# A minibinder for an Acinetobacter TetR/AcrR regulator, side chain by side chain

Let's begin with the surface our binder covers. It is a largely helical face of a TetR/AcrR family transcriptional regulator from the Acinetobacter calcoaceticus/baumannii complex, where aliphatic and aromatic side chains lie among charged and polar ones.

Here is the target: MNLDRHTQFLMRKEKILSVAEKLLLENNQEITLDELVAELDIAKGTLYKHFRSKNELLLELIIQNEKQILEISQKYNTDFKEYAPRYMLHHLLTPGKTILLHQLEENLTMTESKLKHLFEELYEVRQQRILAIKDITESYLKSLNYDMSICDYLSYIWSLTY

And here is our starting minibinder, 85 residues long: MEELLERLEEILEELEELVRRKFVDGEKVDESEVISVGDALGKVMEEAEDDEELKDELFDYMIKAYFMVKRLSGFRFRDFFFFLN

Backbone model:
């Protein structure tokens, strides 16, 4: 089957991100673009069609994960007790990935000054997640006769963990 | 039902020990230990998914355990404010 050019471009981008994630997990969170193109068996110019820099690739990995979580928030936006386990499972079924992406984001936030548009996309996706589950979270808290905000609830649970 | 509750209690005990080691005793906790207990928690949650009574009984324990895993993973409370906002 001959896929159209746009579909082939997106499939290659997804393949690059998948291999990059695998290598990052295997190599203690470090890769070079040379290692990545070697593992993919592609030309470096092909990689640059998708990502202008290593930091762009890393930030796109983080955004991809956030969009997967947004999909969960949109699919399960009617009942907090259905939403919360699925959100937690997303992170717990791939705990190495969760740790990797958190550490990458902290580093990129402190060191990267040029990818403003991608950071804006990341933060907008997060805002969409929060808005998607706001009503069901408030409804859940009301059903427990709690007069507290989402922030107060999370702070309380956090305090129980020391 | 009792089996999953016991597994979750064991996971919470392990998490409490890891939290004590890392944050009270100042010891380094290997990332692999956190991944292992996080994976165990994920399996308990998967097994409970189709049992509504069990989900209700275990819900708050699962959230507590989840936050302990995230705290051990290097997340701060601010990272969880509105789910990493």

Every structure and outcome you will meet is computed, and nothing has been measured. Each mutant is built on the best design so far, the current lead, and ranked against it. Replacements are always in the binder, and the residues they touch are the target's.

## Ile35Arg/Phe83Trp

Binder Ile35, in helix 2, rests on the target's Pro95, Gly96 and Ile99, while Phe83, in the tail loop, lies against Tyr87. This mutant ranks far lower. The binder shifts, Arg35 only grazes Leu93, and Trp83 hardly reaches Ile130 and Leu154. A charge probably suits Ile35's nonpolar patch poorly, though the bulkier ring may share the blame.

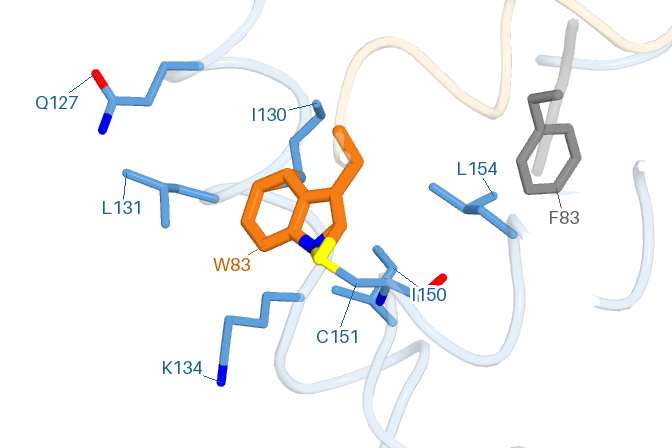
Phe83Trp near target Ile130 and Leu154, with the old binder overlaid on the new pose; old side chains are gray, new ones orange and target residues blue. These views use one predicted model apiece and draw its polar contacts as dashes; only those that persist from model to model count as bonds in the text.

## Ile63Val/Arg71Lys/Ser73Asp

All three sit in helix 3: Ile63 on target Met88, Arg71 on Trp158 and Tyr162, and Ser73 on Ile99. The result ranks far below the current lead. Yet Val63 adds Ile157, and Lys71 hydrogen-bonds to Thr161 and the Trp158 backbone. Asp73 trades Ile99 for Pro95, and a carboxylate in such nonpolar surroundings may cost more than those bonds repay.

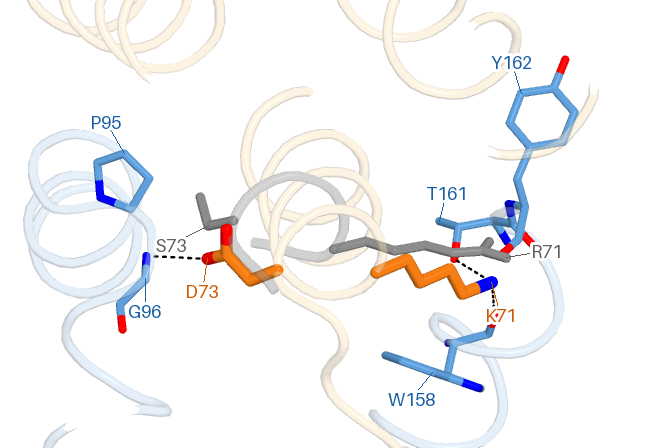
Arg71Lys and Ser73Asp with target Pro95, Gly96, Trp158, Thr161 and Tyr162.

## Met45Phe/Arg71Trp

Met45, in helix 2, nestles against target Pro85, Met88 and Leu89, and Arg71 lies along Trp158 and Tyr162. Again the mutant ranks far lower. The prediction cannot place the binder reliably, so we have no new contacts to read. Perhaps a rigid ring cannot fit where a flexible chain does, at either site or both.

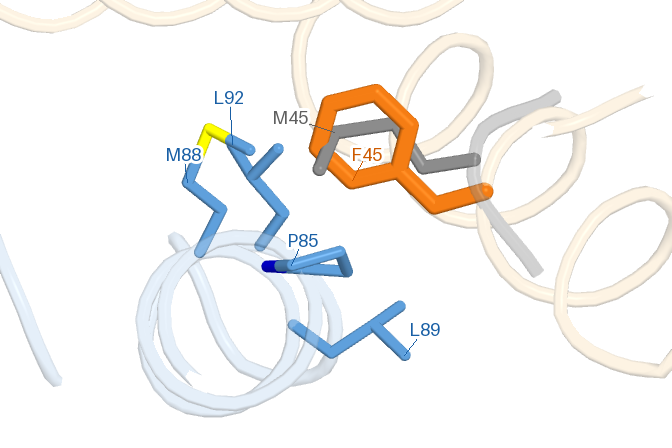
Met45Phe with target Pro85, Met88, Leu89 and Leu92.

## Arg76Lys/Phe77Glu

In the tail, Arg76 forms a salt bridge with target Glu106, and Phe77 covers Leu154, Ser155 and Trp158. This pair ranks higher and becomes the current lead. Lys76 gives up the bridge and merely brushes Trp158. Glu77 stays against Trp158 and hydrogen-bonds to Ser155. A polar partner for that hydroxyl may be the gain, but we cannot separate the two replacements.

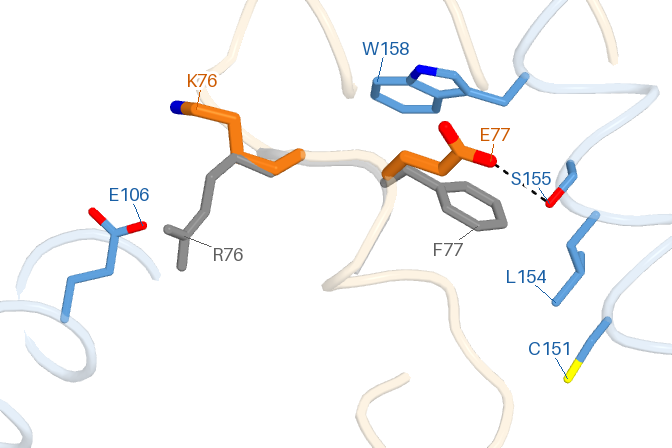
Arg76Lys and Phe77Glu with target Glu106, Leu154, Ser155 and Trp158.

## Lys76Glu

Now we reverse the charge of Lys76, which only skims target Trp158. The ranking is essentially unchanged, so we keep lysine. Glu76 is just as loosely engaged, suggesting that charge here now matters little.

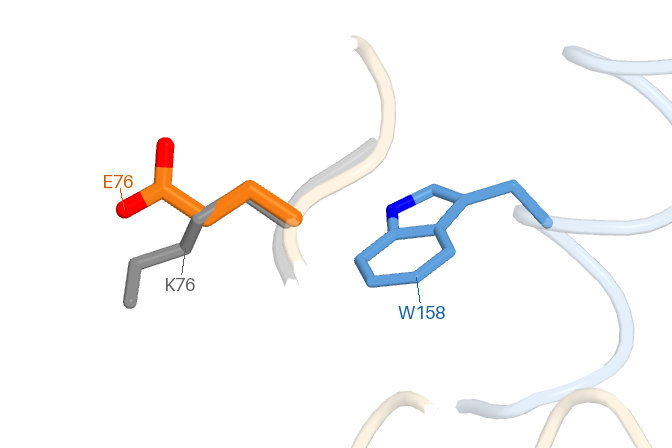
Lys76Glu beside target Trp158.

## Phe75Val/Glu77Asp

In the same loop, Phe75 leans on target Thr98 and His102, and Glu77 holds Ser155 and Trp158. With both shortened, the design ranks lower. The pose moves: Val75 keeps its partners and adds Ile99, but Asp77 has no lasting contact. Aspartate may be too short to reach Ser155, although the lost ring could also count.

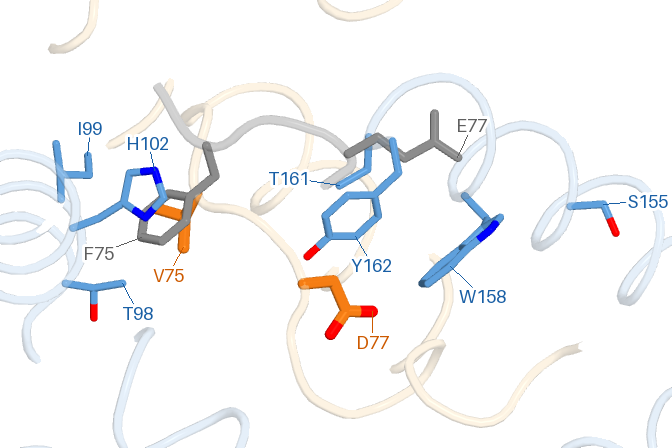
Phe75Val and Glu77Asp with target Thr98, Ile99, His102, Ser155 and Trp158.

## Gly74Asn

Gly74, just past helix 3, makes a backbone hydrogen bond to target His102. This single replacement ranks far lower. Asn74 loses the bond and scarcely meets His102. The likely reason is that glycine permits a turn or close approach that a side chain hinders.

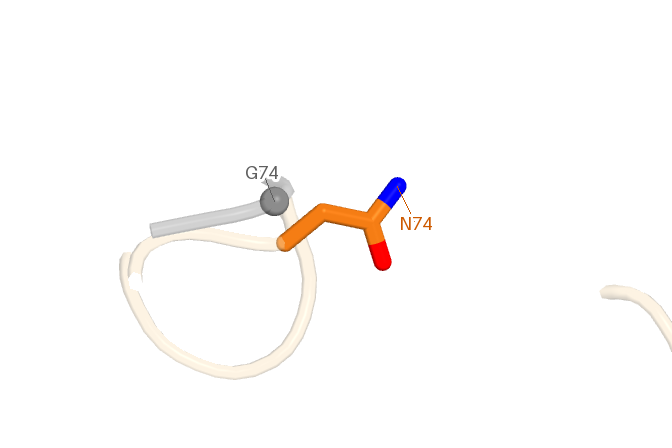
Gly74Asn, with no target residue near enough to be drawn.

## Leu84Glu

Near the binder's end, Leu84 lightly touches target Arg126 and Arg129. The mutant ranks about level, and the current lead stays. You might expect a salt bridge, but Glu84 finds no stable partner, perhaps because the tail's tip is mobile.

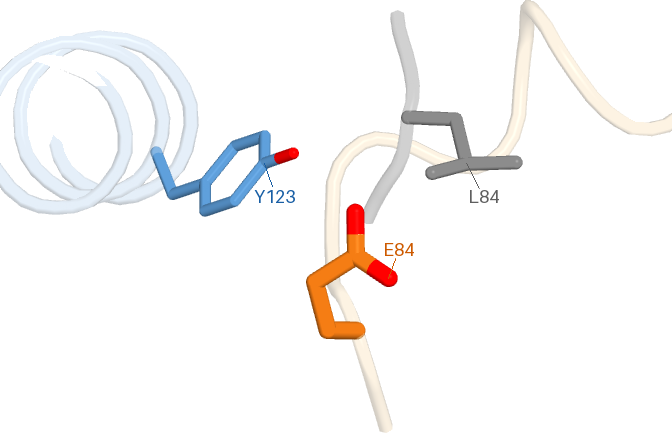
Leu84Glu with target Tyr123.

## Phe67Leu/Arg71Thr/Asn85His

In the current lead, Phe67 of helix 3 sits on target Leu154 and Ile157. Arg71 lies on Trp158 and Tyr162 and bonds to the Thr161 backbone, while terminal Asn85 bonds to the Arg129 backbone. Together the replacements rank lower. In a shifted pose, His85 gains hydrogen bonds to target Tyr83 and Thr137, but Leu67 only brushes Ile150 and Thr71 retains no original partner, meeting Ile157 instead. Gains at the tip apparently cannot offset losses along the helix.

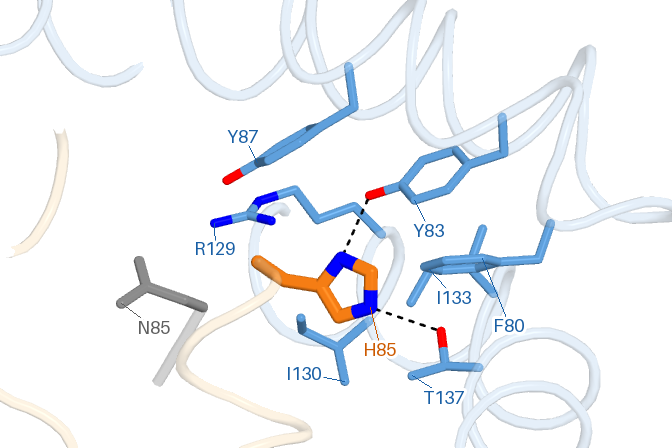
Asn85His with target Tyr83, Tyr87, Arg129, Ile130, Ile133 and Thr137.

## Glu46Ala/Phe75Leu/Phe81Ile

Glu46, in helix 2, lies across target Leu89 and Leu93. In the tail, Phe75 covers Thr98 and His102, and Phe81 grazes Ser155. This combination ranks far lower. Ala46 hardly reaches Leu89, Leu75 keeps only His102, and Ile81 has no consistent contact. Binder Gly74 also loses its hydrogen bond, so several losses probably add up.

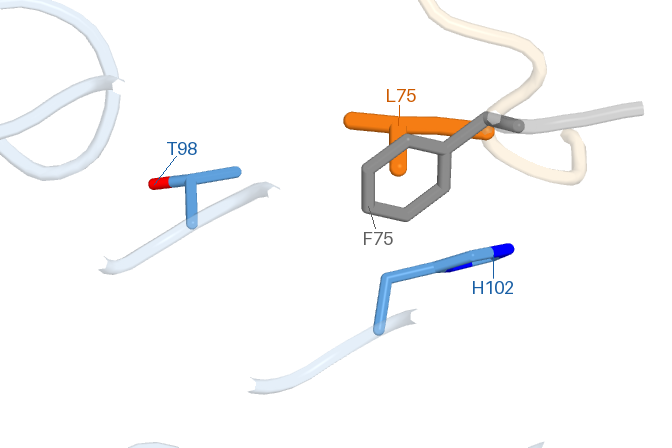
Phe75Leu with target Thr98 and His102.

## Tyr66Phe

Tyr66, in helix 3, is surrounded by target Tyr87, Met88, His91 and Leu92. Removing its hydroxyl gives a mutant that ranks higher, and we carry it forward. Phe66 keeps the same neighbors, so the contacts alone offer little explanation. Plausibly, the hydroxyl pays to shed water without finding a bonding partner.

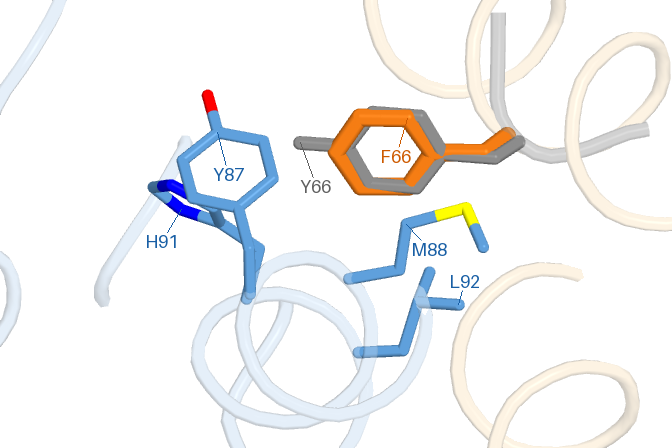
Tyr66Phe with target Tyr87, Met88, His91 and Leu92.

## Glu49Met/Lys70Met/Asn85Gln

Glu49, in helix 2, forms a salt bridge with target Arg86 but sits near the like-charged Glu82. Lys70, in helix 3, skims Tyr87, His91 and Thr98, and Asn85 now just brushes Gln127 and Ile130. The trio ranks higher and takes over as the current lead. Met49 settles on Pro85, Arg86 and Leu89, Met70 on His91 and Thr98, while Gln85 holds nothing steadily. Added nonpolar packing and less repulsion probably help, though no replacement is tested alone.

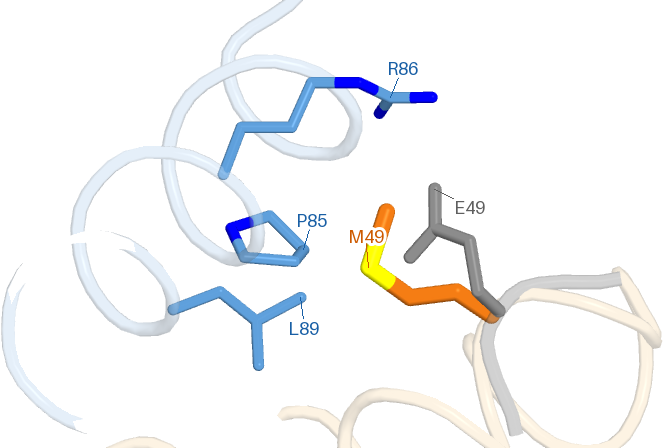
Glu49Met with target Pro85, Arg86 and Leu89.

## Lys55Tyr/Leu84Phe

Lys55, in helix 3, pairs with target Glu82 but is close to the positive Arg86, and Leu84 now rests on Gln127. This mutant ranks neither higher nor lower, and we leave it behind. Tyr55 lies on Lys81 and Pro85 and bonds to the Lys81 backbone, while Phe84 moves to Ile130. Binder Phe59 loses Pro85, so gains and losses may cancel.

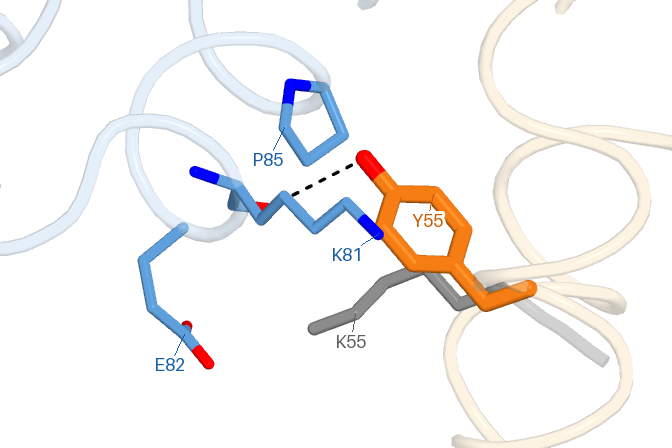
Lys55Tyr with target Lys81, Glu82 and Pro85.

## Phe83Leu

The tail's Phe83 now lies against target Lys134 and Ile150. With leucine, the ranking holds about steady, and phenylalanine stays. Leu83 finds Arg126 and Ile130 instead, suggesting that the tail has several comparable resting places.

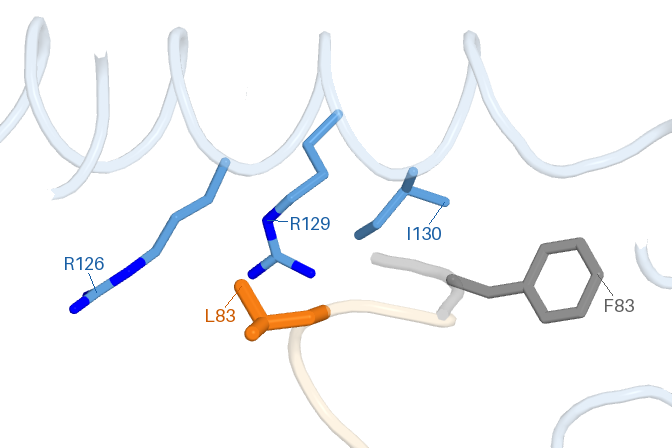
Phe83Leu with target Arg126, Arg129 and Ile130.

## Glu16Arg/Leu84Phe

Glu16, in helix 1, has no regular contact with the target, and Leu84 touches Gln127. The pair ranks alongside the current lead, which we keep. Arg16 also stays clear of the target. Phe84 reaches Ile150 and Leu154, but binder Phe83 loses Ile150, so one ring may simply substitute for another.

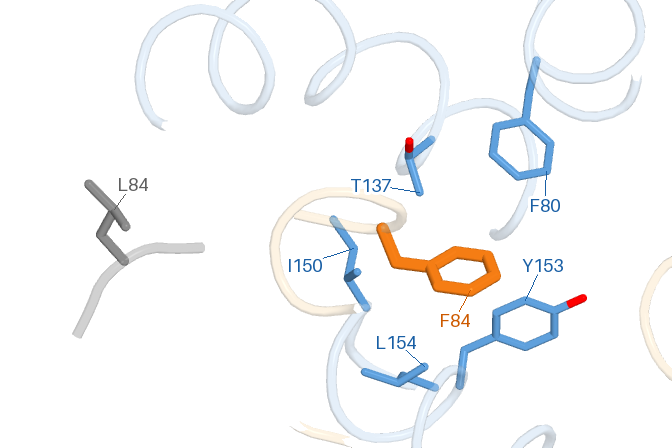
Leu84Phe with target Ile150, Tyr153 and Leu154.

## What this target wants from a binder

Our best design carries Glu49Met/Tyr66Phe/Lys70Met/Arg76Lys/Phe77Glu/Asn85Gln. It ranks far higher than the start, with a confidently predicted interface.

Here is its sequence: MEELLERLEEILEELEELVRRKFVDGEKVDESEVISVGDALGKVMEEAMDDEELKDELFDYMIKAFFMVMRLSGFKERDFFFFLQ

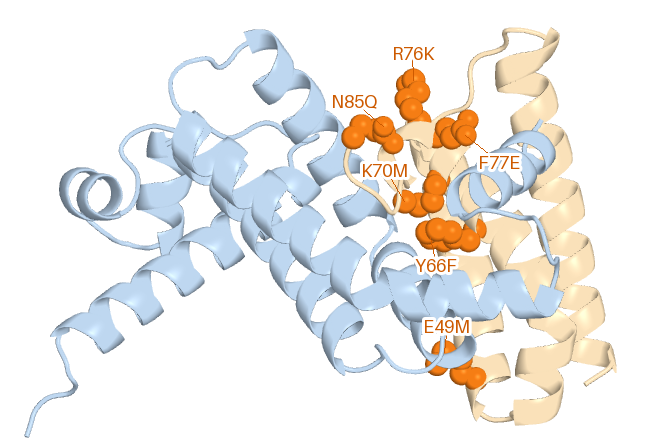
The final complex, with the target pale blue, the binder pale orange and side chains differing from the start as orange spheres.

The predictions favor a broad nonpolar grip from helices 2 and 3. Binder Ile35, Met45 and Met49 cover the target from Pro85 to Ile99, joined by Phe59, Ile63 and Met70. Position 66 prefers phenylalanine to tyrosine against target Tyr87, Met88, His91 and Leu92. Binder Phe67 and the long Arg71 cover the region around target Trp158.

In the loop, they favor glycine at 74 for its backbone bond to target His102, probably a ring at 75, and a glutamate at 77 that reaches Ser155. Positions 76 and 84 tolerate quite different side chains, and 83 accepts leucine.

Avoid asparagine at 74. With less certainty, since these replacements come in groups, avoid charge at 35 and 73, bulky rings at 45 and 71, and shorter side chains at 46, 67, 71, 75 and 77. Above all, new hydrogen bonds do not guarantee stronger predicted binding when the packing around them is disturbed.